# Shaping a minibinder for 5-formyltetrahydrofolate cyclo-ligase

Our target is 5-formyltetrahydrofolate cyclo-ligase, an enzyme of folate metabolism, here from Bacteroidota. The site we care about combines strands, the face of a helix and nearby loops.

Here is the target sequence, which may be a single domain: MNTTDEKKKELRKTIRQLKQILTPEASETESKTVFNLVESLDEFKAAKCIMVYWAMKDELPTRKFIEKWFHKKQIILPSVDGNKLRLKEFKGTDTLHQGDLYAIPEPIGPDFETPETIDLIIVPGVAFDPNNNRMGRGKAYYDELLSHLKCFRIGVGFRCQLIDEVPTDVHDIKMNIVVAGEVKTGVIYDAH

And here is our 63-residue starting minibinder: MKKRKRKTIYFIVYQYDEIELDDGDTEIVQITREYKVDIYIDDDGDEETIIRELSRRRRRRRR

A model of the two together, with the target as the first chain:
Amino acid sequence: MNTTDEKKKELRKTIRQLKQILTPEASETESKTVFNLVESLDEFKAAKCIMVYWAMKDELPTRKFIEKWFHKKQIILPSVDGNKLRLKEFKGTDTLHQGDLYAIPEPIGPDFETPETIDLIIVPGVAFDPNNNRMGRGKAYYDELLSHLKCFRIGVGFRCQLIDEVPTDVHDIKMNIVVAGEVKTGVIYDAH
Amino acid sequence: MKKRKRKTIYFIVYQYDEIELDDGDTEIVQITREYKVDIYIDDDGDEETIIRELSRRRRRRRR
Repeated sequence: MNTTDEKKKELRKTIRQLKQILTPEASETESKTVFNLVESLDEFKAAKCIMVYWAMKDELPTRKFIEKWFHKKQIILPSVDGNKLRLKEFKGTDTLHQGDLYAIPEPIGPDFETPETIDLIIVPGVAFDPNNNRMGRGKAYYDELLSHLKCFRIGVGFRCQLIDEVPTDVHDIKMNIVVAGEVKTGVIYDAH
Repeated sequence: MKKRKRKTIYFIVYQYDEIELDDGDTEIVQITREYKVDIYIDDDGDEETIIRELSRRRRRRRR
């Protein structure tokens, strides 16, 4: 009875509700743990040029990860330009141009024109599943970009964004790795 | 006395690979990886993180 579009709409609503219970502290804790794991992967260690999004409030935070690595790896940020993504190298937080109120900040400087050199992309989404499917926000920017790139794709998100099954279309691009995981927290004190 | 609170977190990571075979078919390899993440904090507030892969389960199919 429900179409794929209706299933996607319902899922976006559910995920939005689940995210509302995350405190800023919890969001940062999940991000730290996800990126610790990403940093342990051989594909990350070998990557020289990494594309990563500048997180919005409702996305898994990326700013500490970006600031940690831009001195050691080439970091590329996406920027929206009409119907397309423009790519720019990140050179430090003090080099970001604050655009419109609703715009994601973008680096000052020329476009990054060699996307084929990107080794790894950190990909946001609304939802991911155990079969490495991704559902985006419906704007298709990442689907278009990824259709033209042959780079390693790591989908990242909060625990609540990992669901049993993402509604998919035939053109949807799979992630090579999904790190959103099942999180169980325990505190253990060691005496010495 | 350097040891303090230890936090443990468990992850499941989902990996997907496609391998093109000699006959033109594609082999899909899916790997489910389980991780334990231990976080140690000393009295100065410095953190050390130890990540261990606990298990790995592989599934293959042709497409």

Every structure and binding effect we discuss is computed, not measured. The binder's first strand pairs with the target's backbone, while its second and third strands reach the helix around target Leu37. A script picks the mutations, each time altering the best design so far.

## I9L/F11G/Q30N

At the start, binder Ile9 rests on target Thr33, and Gln30 hydrogen-bonds to target Asn131. Binder Phe11 spreads across target Thr33, Val34, Leu37, Val179 and Gly181. We try I9L/F11G/Q30N, and predicted binding rises, so we carry all three forward.

Leu9 keeps its contact, while Gly11 and Asn30 only graze the target. But binder Tyr10 gains a backbone hydrogen bond with target Glu182, and Ile12 settles against target Arg159 and Leu162. Removing the ring may let the strand seat better, though we cannot separate the three mutations.

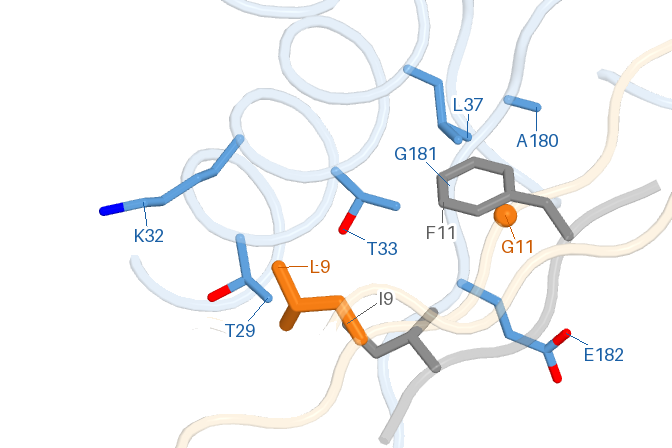
F11G and I9L near target Thr33, Leu37 and Gly181, with old side chains gray, new ones orange and target residues blue. Only one of the repeated predictions is pictured each time, with dashes for its possible hydrogen bonds; only those that persist from model to model count as bonds in the text.

## M1H/K2F/Y10N

Binder Met1 and, lightly, Lys2 touch target His192, while Tyr10 lies against target Lys184. If we introduce M1H/K2F/Y10N, we see much looser predicted binding. The binder cannot be placed reliably, so we have no contacts to explain why.

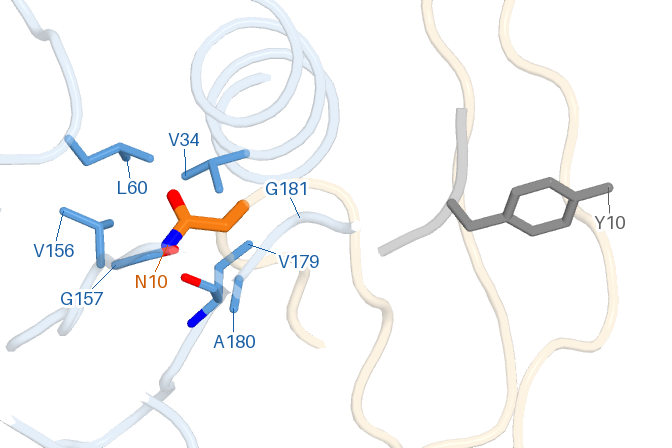
Y10N overlaid on the earlier pose, with target Val34, Val179 and Ala180.

## Y10F/N30Q/E47Q

Along with Tyr10, this variant changes binder Asn30, near target Pro130, and Glu47, which forms a salt bridge with target Lys32. The thing to know about Y10F/N30Q/E47Q is that it weakens the modelled interaction.

Phe10 keeps tyrosine's contacts and Gln30 bonds to target Pro130. However, the salt bridge disappears, as do binder Arg59's hydrogen bonds. Losing the charge pair is one plausible cost.

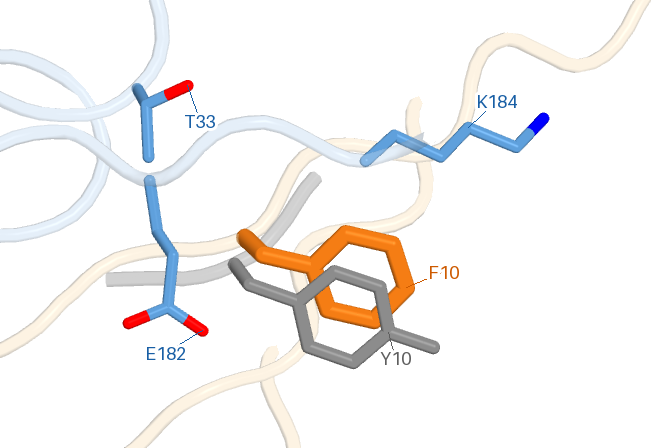
Y10F beside target Thr33, Glu182 and Lys184.

## L9H/Y16N/T49Q

Binder Tyr16 lies against target Asn132 and Lys174 and pairs with Asn176's backbone. Binder Leu9 touches target Thr33, and Thr49 bonds to target Asn36. What L9H/Y16N/T49Q does to predicted binding is weaken it sharply.

His9 still meets the helix, but Asn16 and Gln49 make only glancing contact. Losing their hydrogen bonds and the ring's packing probably loosens two strands at once.

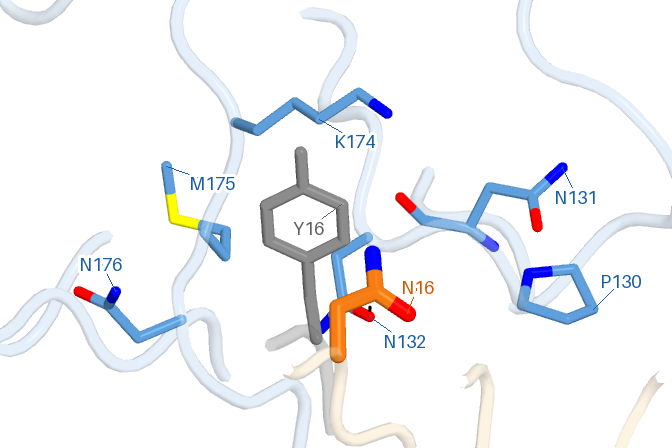
Y16N among target Asn132, Lys174 and Asn176.

## G11R/Q15R/V37I

Binder Gly11 sits by target Ala180 and Gly181, Gln15 brushes target Ile177, and Val37 rests on target Leu37. Going by the model, my guess is that G11R/Q15R/V37I greatly weakens binding.

No dependable pose emerges. Arginine may crowd the space glycine leaves, but this variant cannot establish that.

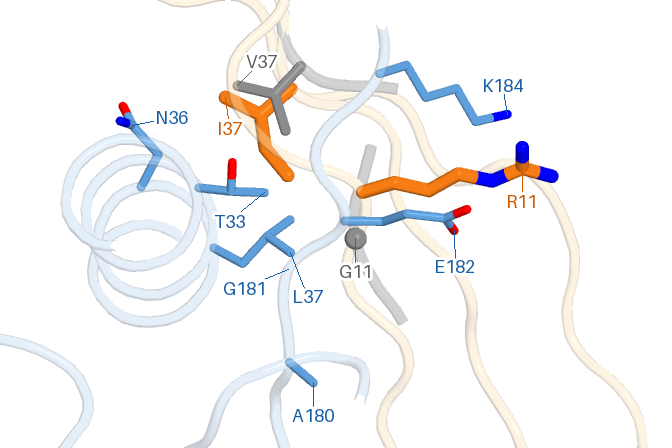
V37I and G11R overlaid on the earlier pose, near target Thr33, Leu37 and Gly181.

## K3N/K5Y/R6M

Binder Lys3 and Lys5 skim the target's tail, where Arg6 leans on target Tyr189. With K3N/K5Y/R6M in place, the target is predicted to be engaged about as well as by the best design so far, which we keep.

None of the replacements holds a steady contact, suggesting that these contacts contribute little.

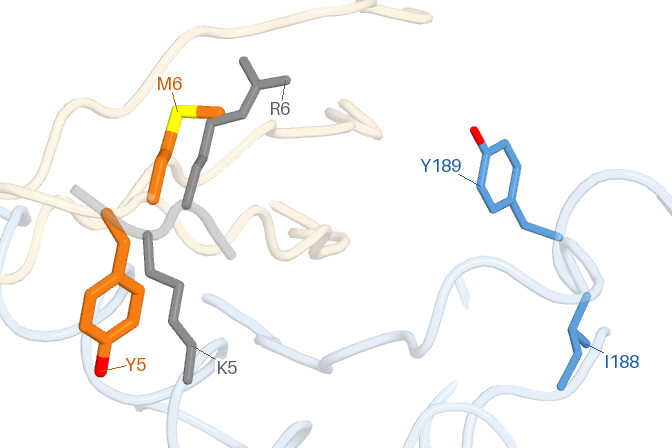
R6M and K5Y with target Ile188 and Tyr189.

## Y10T/Y14V/I39L

Now meet binder Tyr14, which touches target Asp129, Pro130, Leu162 and Val178. It changes here alongside Tyr10 and Ile39, the neighbors of target Lys184 and Lys32. We try Y10T/Y14V/I39L, and modelled binding drops steeply.

The binder's placement becomes uncertain. Shrinking two tyrosines may remove too much packing surface.

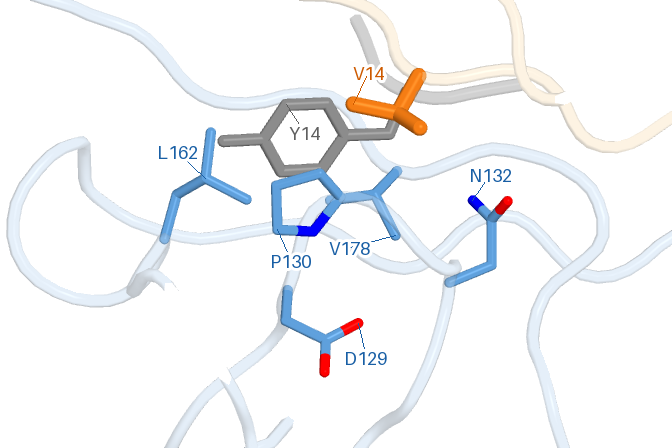
Y14V among target Asp129, Pro130, Leu162 and Val178.

## Y14K/Y35M/R59L

Binder Tyr14 changes again, with Tyr35, which covers target Leu37, and Arg59, which hydrogen-bonds to target Pro130 and Asn131. If we introduce Y14K/Y35M/R59L, we see roughly steady predicted binding, and the variant is not adopted.

Lys14 keeps the backbone bonds and still reaches target Pro130 and Leu162, so its long carbon chain may stand in for the ring. Met35 stays on the helix. Leu59 loses contact, perhaps offset by new packing from binder Leu9, Val13 and Tyr16.

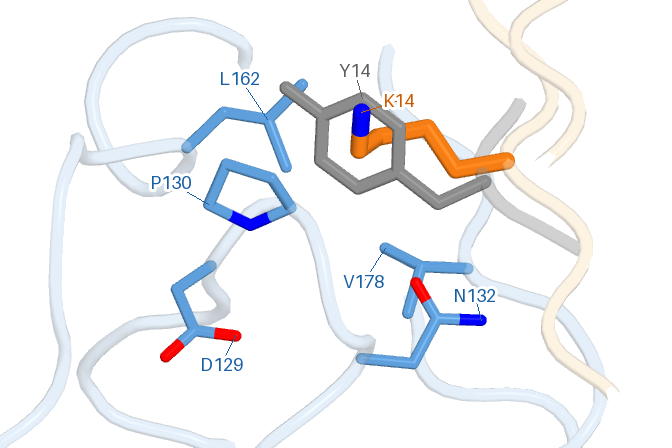
Y14K with target Pro130, Asn132 and Leu162.

## M1E/Y10E/V37D

Binder Met1, Tyr10 and Val37 touch target His192, Lys184 and Leu37, respectively. The thing to know about M1E/Y10E/V37D is that it severely weakens the computed interaction.

We get no trustworthy pose, though burying aspartate's charge against a leucine would likely be costly.

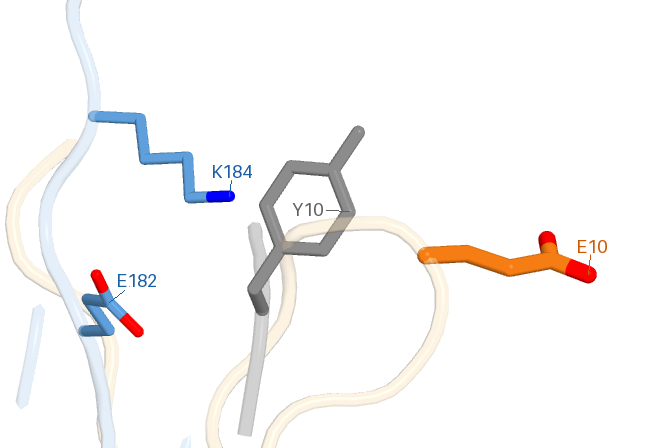
Y10E overlaid on the earlier pose, beside target Glu182 and Lys184.

## R6K/I12F/I39K

Binder Arg6 meets target Tyr189, Ile12 meets target Arg159 and Leu162, and Ile39 meets target Lys32. What R6K/I12F/I39K does to predicted binding is weaken it greatly.

Lys6 loses contact, while Phe12 retains isoleucine's partners. Lys39 puts a positive charge beside target Lys32, and binder Glu47's salt bridge goes, making repulsion my leading suspect.

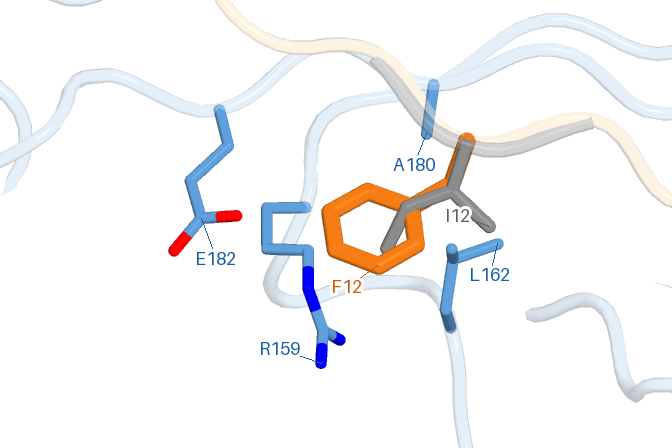
I12F among target Arg159, Leu162, Ala180 and Glu182.

## M1Q/R6Q/I12Q

Binder Met1 and Arg6 touch the target's tail, and Ile12, besides packing, pairs with target Ala180's backbone. My guess, following the prediction, is that M1Q/R6Q/I12Q weakens binding.

Both tail contacts vanish, and Gln12 loses the packing and backbone bond. Since losing Arg6's contact is tolerated elsewhere, the polar residue at 12 seems the likelier cause.

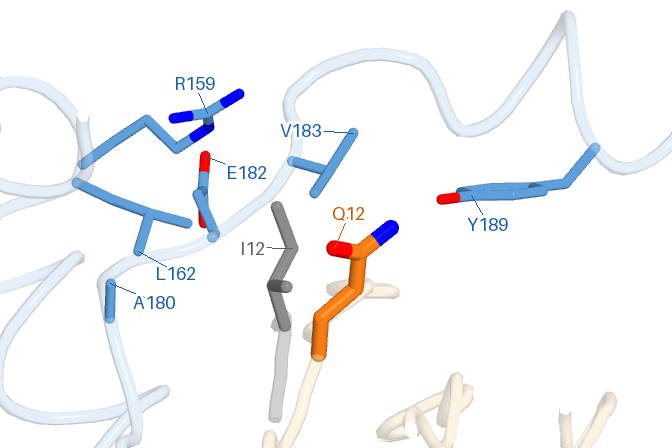
I12Q with target Arg159, Leu162 and Ala180.

## L9F/G11F/Y14I

Binder Leu9 and Gly11 face target Thr33, while Tyr14 covers target Pro130 and Leu162. With L9F/G11F/Y14I in place, the model has the target engaged far worse than by the best design so far.

Phe11 reaches target Leu37, but Phe9 leaves the helix, and Ile14 loses its packing and its bond to target Val178. The strand may be sitting differently.

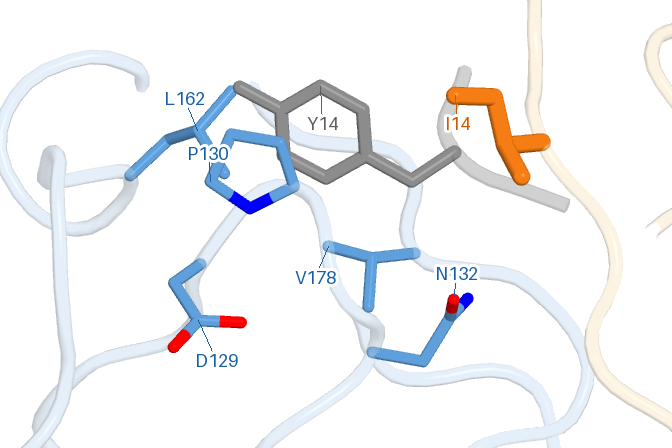
Y14I near target Pro130, Leu162 and Val178.

## Y10F/V37M/R59M

Binder Tyr10 contacts target Lys184, Val37 contacts target Leu37, and Arg59 bonds to the target's Pro130 loop. We try Y10F/V37M/R59M, and predicted binding falls a long way.

There is no reliable pose to explain it. Other variants keep a pose with Phe10 or without Arg59, which casts some suspicion on Met37, or on the combination.

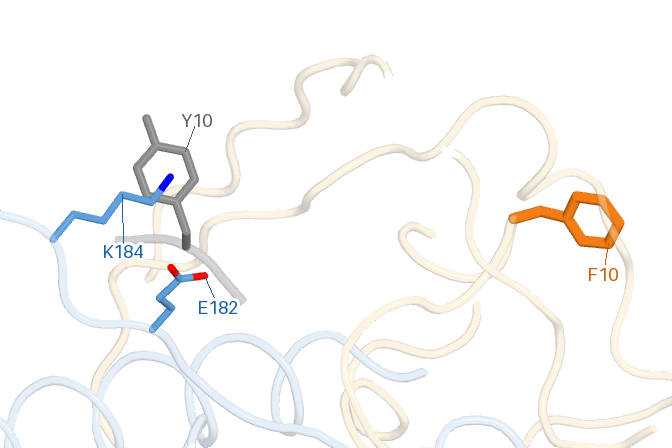
Y10F overlaid on the earlier pose, beside target Glu182 and Lys184.

## L9F/Y16F/R59G

We return to binder Leu9 on target Thr33, Tyr16 paired with target Asn176, and Arg59 at target Pro130. If we introduce L9F/Y16F/R59G, we see far looser modelled binding.

Phe9 touches the helix, and Gly59 has no stable partner. Phe16 loses both its backbone bond and its contact with target Lys174, so tyrosine's hydroxyl may help position this end. Glycine could also destabilize the third strand.

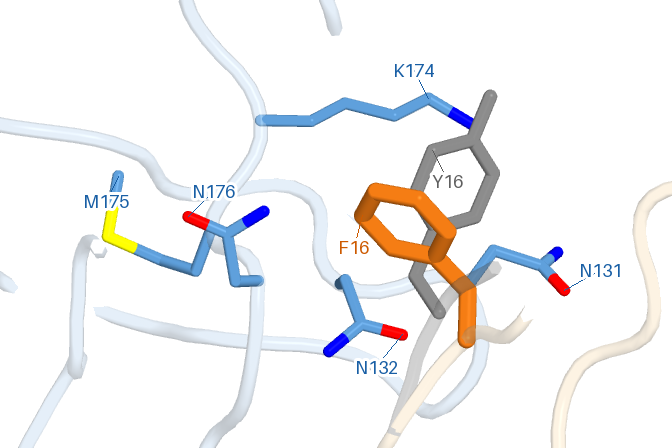
Y16F among target Asn132, Lys174 and Asn176.

## L9T/G11F/N30I

Binder Leu9 rests on target Thr33, while Gly11 and Asn30 hardly touch the target. The thing to know about L9T/G11F/N30I is that it greatly weakens the predicted interaction.

Yet Thr9 bonds to target Glu182, Ile30 meets target Asn131, and Phe11 packs extensively. Look at the neighbors: binder Tyr10 loses its backbone bond and Ile12 its packing, reversing our first gains. Bulk at 11 seems to cost the surrounding strand its fit.

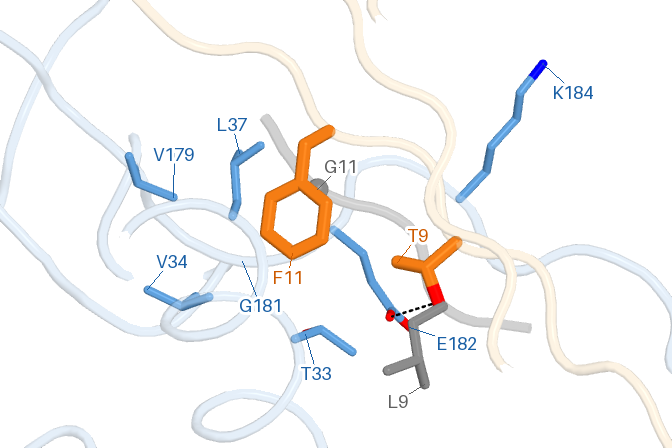
G11F and L9T with target Thr33, Leu37, Val179 and Glu182.

## Q15R/Y35F/T49V

Binder Gln15 brushes target Ile177, Tyr35 covers target Leu37, and Thr49 bonds to target Asn36. What Q15R/Y35F/T49V does to predicted binding is strengthen it, and this becomes the best design so far.

Arg15 lies along target Ile177 and forms a salt bridge with target Glu43, while binder Arg6 gains one with target Asp190. Phe35 and Val49 give the helix less polar partners. Charge pairing and nonpolar packing may both help. Q15R also appears in the variant with G11R/V37I, so its companions evidently matter.

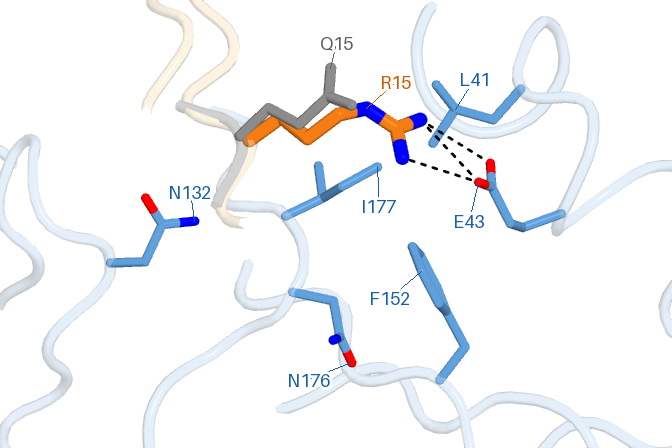
Q15R with target Glu43, Phe152 and Ile177.

## Y14F/D22G/T26I

On this new background, binder Tyr14 still covers target Pro130 and Leu162, while binder Asp22 and Thr26 have no steady target contact. My guess from the model is that Y14F/D22G/T26I greatly weakens binding.

Without a dependable pose, we cannot distinguish the missing hydroxyl from an effect on the binder's own fold.

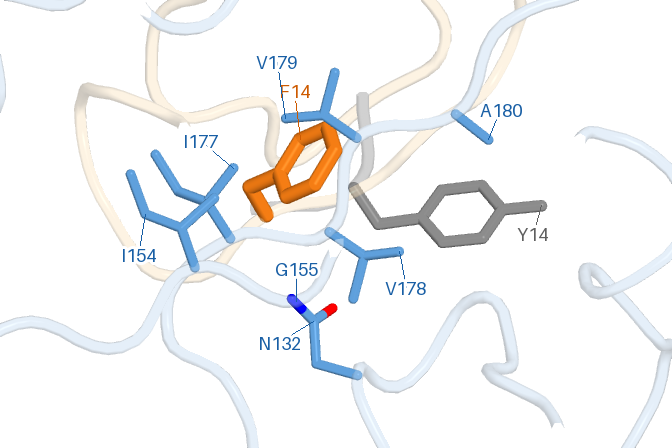
Y14F overlaid on the earlier pose, with target Asn132, Ile177 and Val178.

## The design and its target

The best design overall carries I9L/F11G/Q15R/Q30N/Y35F/T49V. It has a confidently modelled interface and is predicted to bind far better than the start.

Here is its sequence: MKKRKRKTLYGIVYRYDEIELDDGDTEIVNITREFKVDIYIDDDGDEEVIIRELSRRRRRRRR

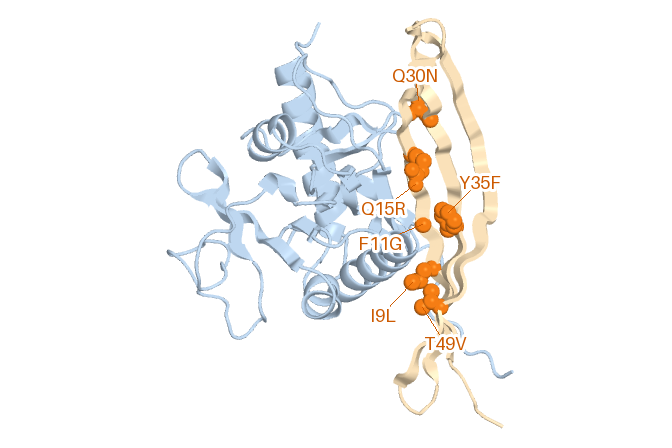
The whole final complex, with the target pale blue, the binder pale orange and side chains changed from the start as orange spheres.

So what does this target want? The predictions favor a strand whose positions 10, 12, 14 and 16 pair with the backbone of target Glu182, Ala180, Val178 and Asn176. They favor glycine at 11, nonpolar isoleucine at 12, and tyrosines at 10, 14 and 16, although one variant tolerates lysine at 14.

Against the target's helix, they favor nonpolar side chains at binder positions 9, 35, 37, 39, 49 and 51. Two charge pairs flank that packing: binder Arg15 with target Glu43, and binder Glu47 with target Lys32.

They disfavor bulk at binder position 11, a polar residue at 12, short branched residues at 14, replacing Val37, and positive charge beside target Lys32. Since the mutations always come in threes, treat each preference as an inference to test.